Student: The target is an endoribonuclease from Pseudomonadota: MINEIIKVKSGSILEDQESYSRVLVLGDWIFMSLTAGRDYKTRIMPDTAVAQAEQAFRNVEGALASVGASLADVVRSRLFIPRQEDVKAVMAFIGEKYRGIDPTSCVTCAPLGGPEYLFEVEITAWRGAGELPQQRRVIAL

The starting design is a 92-residue minibinder: GELTLEEAHEAFVRFLERHMDPEAQRESLARQARRHMEAFLEMRARGEVADVSIFSYLVNEESFKRLIAGYFDDEEEYRRFLEDLKAEFGDR

In silico complex, binder last:
């Protein structure tokens, strides 16, 4: 039985002003808000889409760790890459990052909250999913 | 007159030197602010926004304020920074 909901904020002014959480835990489900590649310690936003993706995944890993999870537990990944020319390089990084994890995925080339954002990711995870026995099937559609 | 992109960027860098620490954060914000300036100029050239100066647009633009918010942990310091920004550039 689910008896509580955990809502985690990172200290961001925007989280308070816009009323959203960095991470929300409901039972074994872990939801994250759209996560950019700004370094939370230095507040620096890297200059390239790939560098932002690298930092965004560090942010995701840190946030997941704060609630007892890891990238291995990710089951759905939504990727936002505003500039189509960045897709190839970003997706090469993503492919390596998710190797063996293989979450369901969505990739969108749409504007984000401002021109500085060249990459963001929305994560959904299930606590412990990466430790479950894995069945891998190949089907023809 | 109207500031060029380079003049606006330099004016903003000088403003940051007076109002923000540490240097790495100032440099980061200055680079990202330049992206907002460039995006505005592209929209203005296409007729998609009013024909106003860079700072007339930016100091009132919500996405620019949200960019700045990322560099502060304290809401009061953030609001003070925005007030100083508008005082410096609101009529330029």
């Amino acid at each position: 039985m689910i008896n509580e909901i955990i809502k985690v904020k990172s200290g961001s002014i925007l989280e308070d002003q816009e009323s959203y959480s960095r991470v929300l835990v409901l039972g074994d489900w872990i939801f994250m808000s759209l996560t950019a590649g700004r370094d939370y310690k230095t507040r620096i936003m890297p200059d390239t889409a790939v560098a932002q993706a690298e930092q965004a995944f560090r942010n995701v890993e840190g946030a997941l760790a704060s609630v007892g999870a890891s990238l291995a537990d990710v089951v759905r990944s939504r990727l936002f890459i505003p500039r189509q020319e960045d897709v190839k390089a970003v997706m090469a990084f993503i492919g390596e990052k998710y190797r063996g994890i293989d979450p369901t995925s969505c990739v969108t080339c749409a504007p984000l909250g401002g021109p500085e954002y060249l990459f963001e990711v929305e994560i959904t995870a299930w606590r412990g999913a990466g430790e479950l026995p894995q069945q891998r099937r190949v089907i023809a559609l | 007159g109207e500031l060029t992109l380079e003049e606006a960027h330099e004016a903003f860098v000088r403003f940051l030197e007076r109002h923000m620490d540490p240097e790495a954060q100032r440099e980061s914000l200055a680079r990202q602010a330049r992206r907002h300036m460039e995006a505005f100029l592209e929209m203005r050239a296409r007729g998609e926004v009013a024909d106003v100066s860079i700072f007339s647009y930016l100091v009132n633009e919500e996405s620019f304020k949200r960019l700045i918010a990322g560099y502060f942990d304290d809401e009061e310091e953030y609001r003070r920074f925005l007030e100083d920004l508008k005082a410096e550039f609101g009529d330029r």

How does it sit?

Tutor: Binder helix 2 lies against target loops around Thr42 to Asp47 and Pro115 to Glu116. Helix 4 and the residues after it reach the target's Ile13, Leu14, Glu18, Arg38 and Arg43. All structures and binding outcomes here are computed, not measured.

Student: In the first round, binder Gln32 hydrogen-bonds to target Met45 and Asp47, while Gly70 grazes target Arg38. Assume Q32V+G70H is introduced. Is binding predicted to drop?

Tutor: No, it's predicted to stay about level, so the start remains our baseline. Val32 loses those bonds, while His70 touches target Leu14 and bonds to target Tyr117, perhaps compensating.

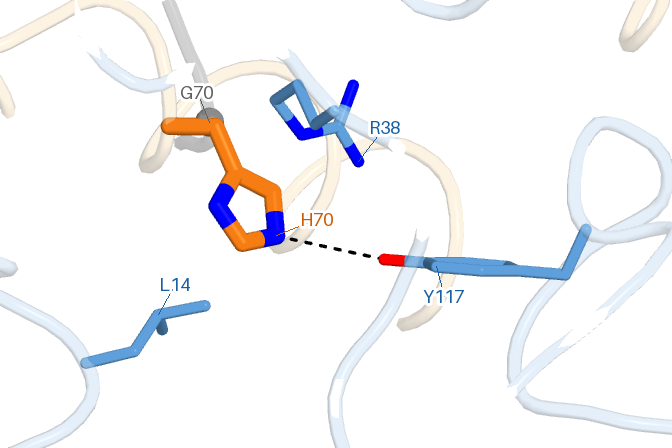
G70H beside target Leu14, Arg38 and Tyr117, with the old side chain gray, the new orange and the target blue. Only one of the repeated predictions is pictured each time, with dashes for its possible hydrogen bonds; the text counts only contacts that most of the models share.

Student: Binder Arg35 and His36 both contact target Pro115 and Glu116. In which direction does R35W+H36V push binding?

Tutor: Sharply downward, in the prediction. No reliable placement emerges; losing their hydrogen bonds may unmoor helix 2.

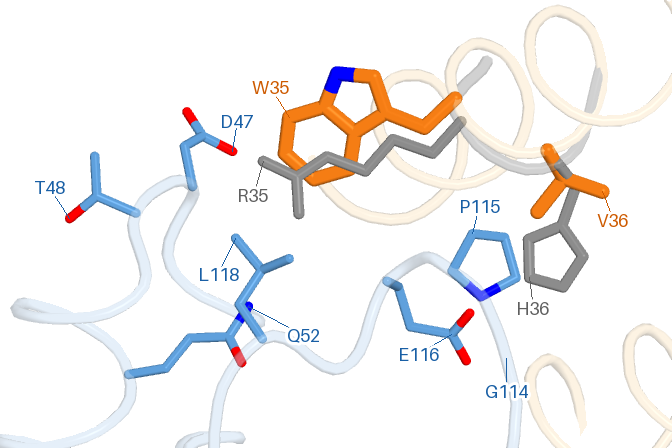
R35W+H36V overlaid on the baseline pose, near target Asp47, Pro115 and Glu116.

Student: Q32K+A69I replaces that hydrogen-bonding glutamine and an alanine touching target Leu14. The predicted consequence?

Tutor: None. Lys32 forms a salt bridge with target Asp47 and Ile69 reaches target Ile13, but Tyr71 leaves target Arg38, possibly cancelling the gains.

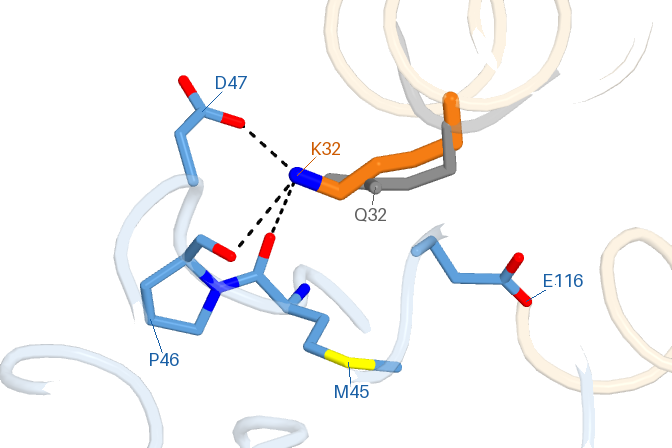
Q32K beside target Met45, Pro46 and Asp47.

Student: Q32F+D73Q changes the same glutamine and an aspartate salt-bridged to target Arg43. Does it hold on more tightly?

Tutor: Seemingly not; its predicted grip stays similar. Phe32 rests against target Met45 and Glu116, and Gln73 against target Arg43. Packing may substitute for the lost polar contacts.

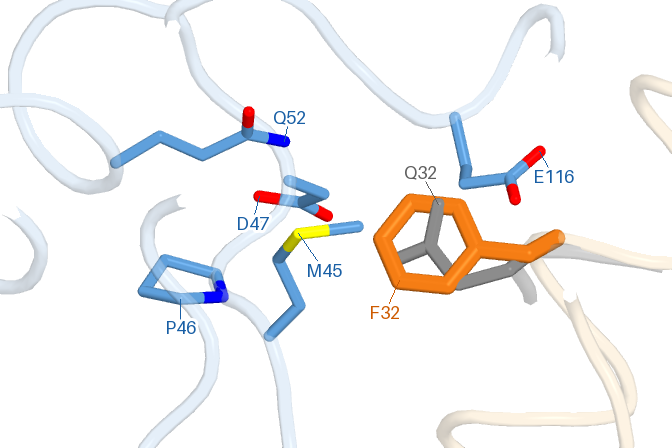
Q32F beside target Met45 and Glu116.

Student: Binder Arg31 pairs with target Asp47, and Gly70 skims target Arg43. Does R31Y+G70P improve recognition?

Tutor: No, predicted recognition worsens greatly, with no dependable pose. Tyrosine cannot keep the salt bridge, and proline may distort helix 4.

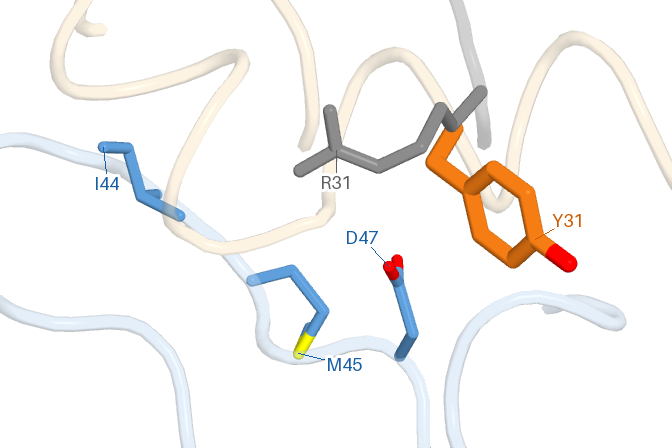
R31Y overlaid on the baseline pose, near target Ile44 and Asp47.

Student: Assume Q32R+F72A, changing the glutamine bonded to target Asp47 and a phenylalanine brushing target Ile13. Is binding predicted to drop?

Tutor: Yes, it's predicted to drop. Arg32 pairs with target Glu116 but approaches target Arg38. Charge repulsion could be responsible, as could removing Phe72's bulk.

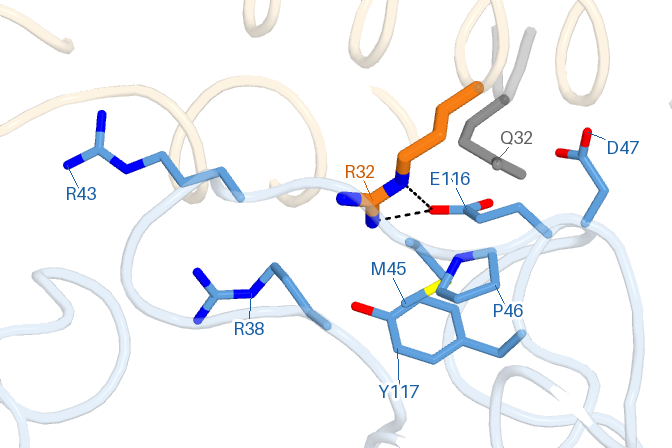
Q32R beside target Arg38, Met45 and Glu116.

Student: Binder Arg35 bonds to the target's backbone at Asp47 and Glu116, while Phe72 makes little contact. Which way does R35K+F72E push binding?

Tutor: Steeply downward, as modelled, leaving the pose uncertain. Lysine keeps the charge but may miss arginine's branched hydrogen bonding; Glu72 could also hurt.

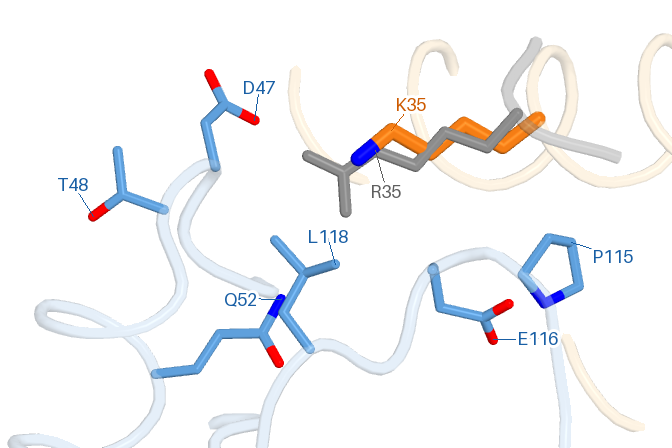
R35K near target Asp47, Pro115 and Glu116.

Student: Binder Gln25 hydrogen-bonds to target Thr42, and Glu75 to target Gln17. Describe the predicted consequence of Q25R+E75A.

Tutor: Improvement. This becomes the baseline. Arg25 keeps the bond to Thr42's backbone, Ala75 gives up the bond to Gln17, and Gly70's backbone gains one to target Arg43. Helix 4 may sit better, though neither change can be credited alone.

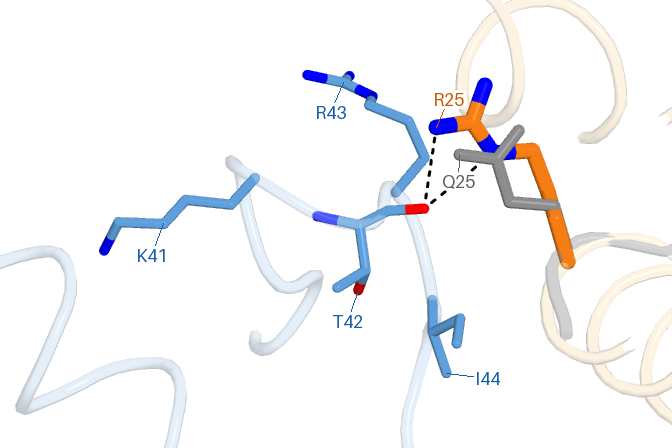
Q25R beside target Thr42 and Arg43.

Student: Binder Ser28 and Gln32 both bond to target Met45's backbone. Does S28N+Q32M hold on more tightly?

Tutor: Seemingly yes, by prediction, and both changes join the baseline. Asn28 keeps that bond and adds packing against Met45, while Met32 lies across target Met45, Asp47 and Glu116. Together they may fill this patch more snugly.

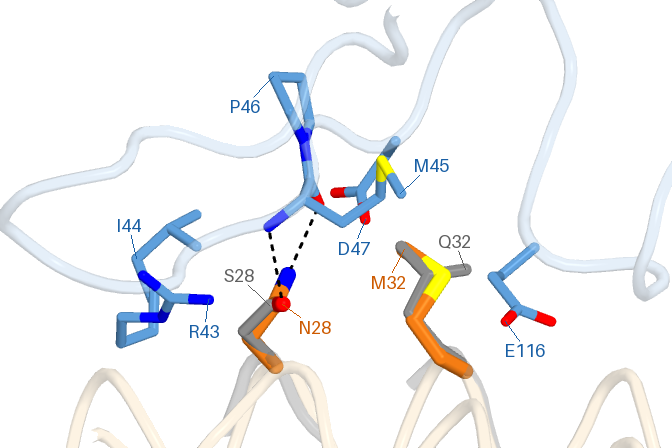
S28N+Q32M beside target Ile44, Met45, Asp47 and Glu116.

Student: Binder Tyr71 leans on target Arg38 and Arg43, while Asp74 hardly reaches target Ile13. Does Y71R+D74V improve recognition?

Tutor: No, computed recognition is far worse, without a trustworthy pose. Replacing an aromatic ring with a positive charge beside these arginines probably causes repulsion.

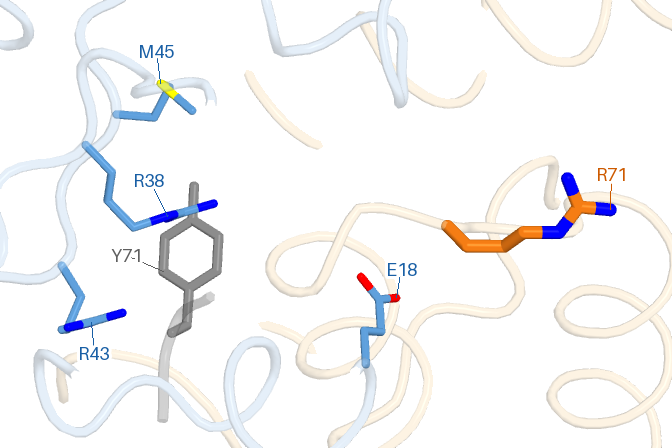
Y71R overlaid on the baseline pose, near target Arg38 and Arg43.

Student: Binder Met32 covers target Met45, and Ser63 grazes target Gly113. Assuming M32Q+S63P, is binding predicted to drop?

Tutor: Yes, a drop is predicted. Gln32 regains its original hydrogen bonds, so the cost may lie in losing methionine or in proline straining helix 4.

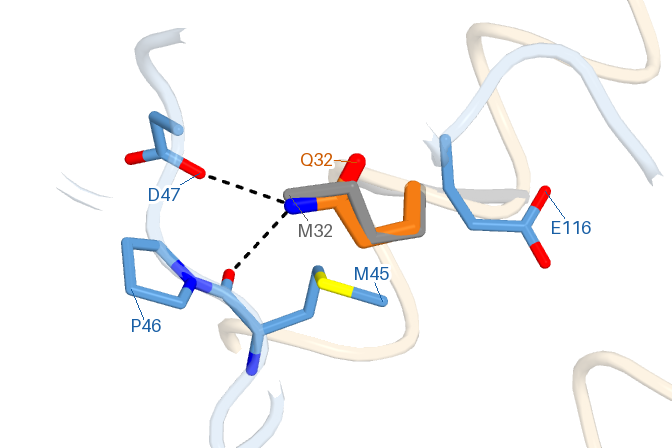
M32Q beside target Met45, Asp47 and Glu116.

Student: Binder Leu67 rests on target Glu116, and Ala69 on target Leu14. Where does L67N+A69L push binding?

Tutor: Far downward, the prediction says. Asn67 bonds to target Gly113 and Glu116, and Leu69 reaches target Ile13, but binder Met32, Tyr71 and Tyr78 each lose packing. The new bonds apparently cannot repay that.

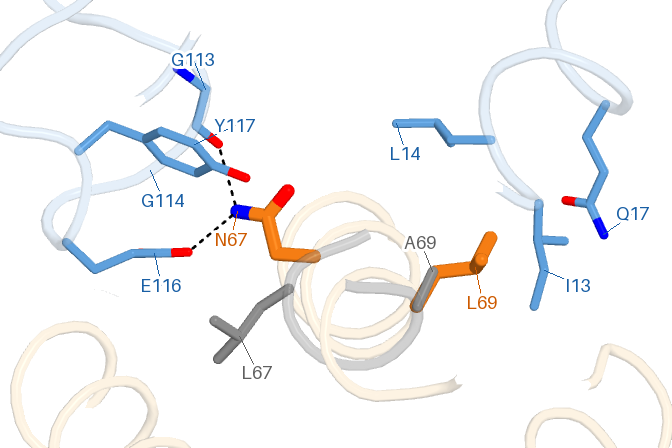
L67N+A69L beside target Ile13, Leu14, Gly113 and Glu116.

Student: L67I+D73E alters that leucine and the aspartate paired with target Arg43. A verdict on the predicted effect?

Tutor: Decline. It is a large one. Ile67 still touches target Glu116, while Glu73 loses the salt bridge. That loss is tolerated in Q32F+D73Q, so contacts explain this poorly; isoleucine's branching may suit the helix less.

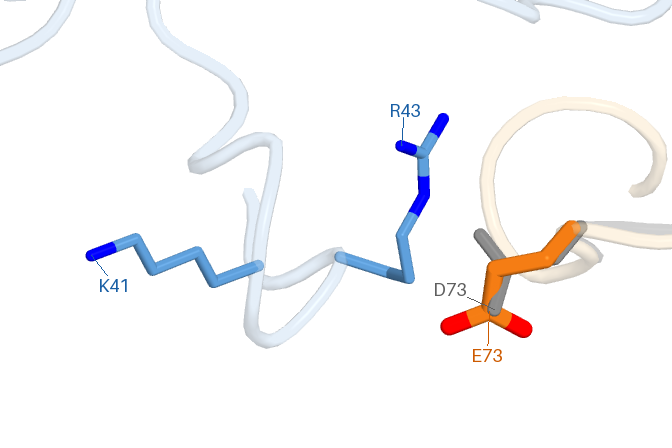
D73E beside target Lys41 and Arg43.

Student: M32Q+L58Q changes the methionine on target Met45 and a helix 3 leucine with no lasting target contact. Is the hold tighter?

Tutor: Seemingly not; the predicted grip loosens greatly, and no pose is convincing. Gln32 docks in other designs, so I suspect Gln58 disturbs the binder's fold.

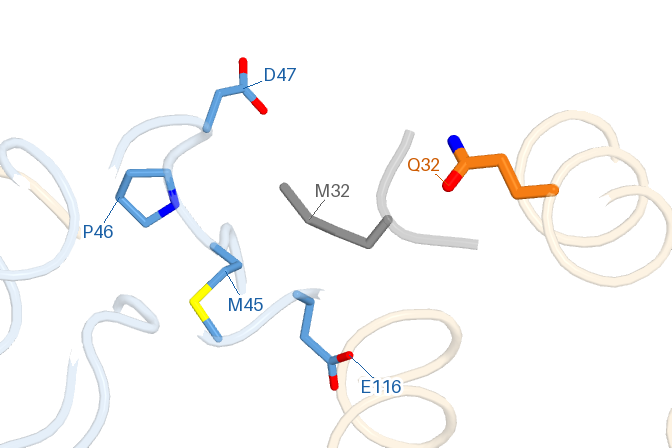
M32Q overlaid on the baseline pose, near target Met45 and Asp47.

Student: Binder Arg35 bonds to target Asp47's backbone, and Tyr78 meets target Ile13. Does R35F+Y78N improve recognition?

Tutor: No, modelled recognition falls steeply, with placement unresolved. Phenylalanine cannot donate that bond, and asparagine probably covers the hydrophobic Ile13 poorly.

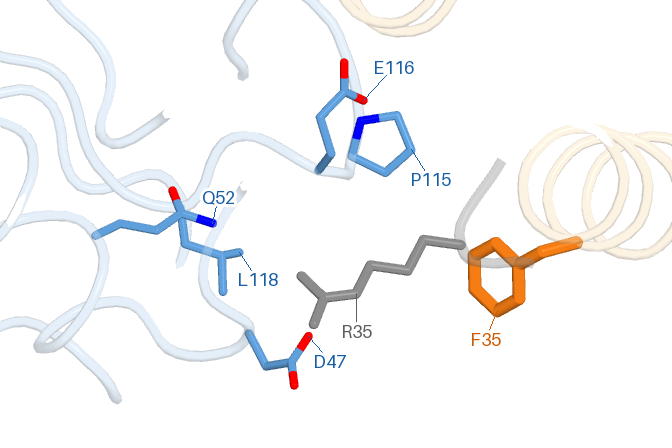
R35F overlaid on the baseline pose, near target Asp47 and Pro115.

Student: Binder Asn28 contacts target Ile44 and Met45, and Arg66 pairs with target Glu18. Assume N28Q+R66S. Is binding predicted to drop?

Tutor: Yes, it's predicted to drop heavily. Gln28 adds a bond to target Asp47, but Ser66 loses the salt bridge and Met32 slips off target Met45. Those losses likely dominate.

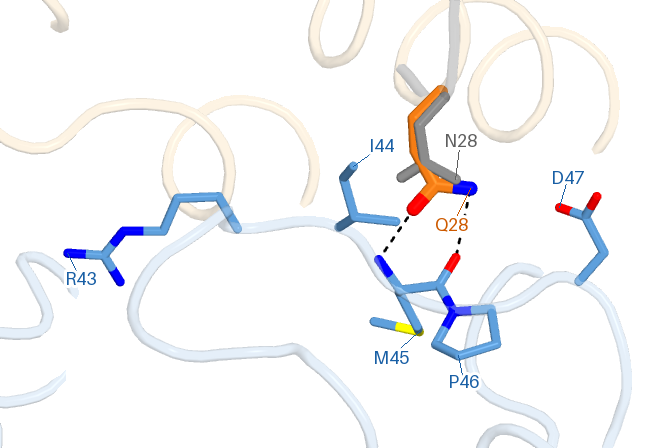
N28Q beside target Ile44, Met45 and Asp47.

Student: Which design comes out best overall?

Tutor: The one carrying Q25R+S28N+Q32M+E75A, predicted to bind far better than the start: GELTLEEAHEAFVRFLERHMDPEARRENLARMARRHMEAFLEMRARGEVADVSIFSYLVNEESFKRLIAGYFDDAEEYRRFLEDLKAEFGDR

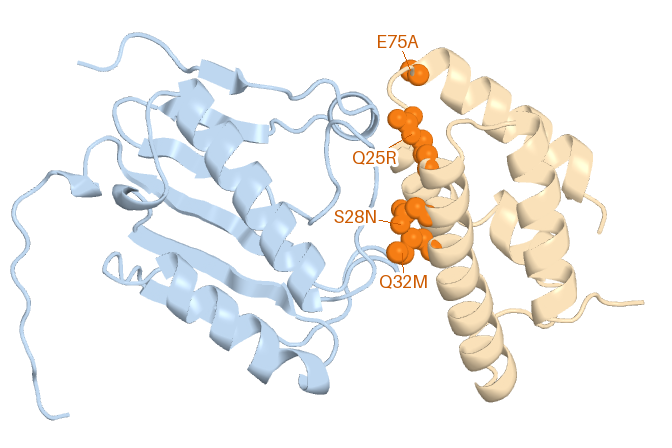
The final complex, with the target pale blue, the binder pale orange and changed side chains as orange spheres.

Student: What does this target want from a binder?

Tutor: On helix 2, the predictions favor hydrogen-bond donors facing the target's loop backbone: Arg25, Asn28 and Arg35. Arg31 and His36 meet the target's acidic Asp47 and Glu116. Position 32 tolerates variety, with flexible methionine alongside Asn28 doing best.

Further along, they favor Arg66 opposite target Glu18, leucine at 67, aromatic Tyr71 against the target's arginines, and Tyr78 on target Ile13. They disfavor positive charge near target Arg38, proline in helix 4, and replacing Arg35, Leu58 or Leu67. Because the changes come in pairs, each single-position preference remains an inference.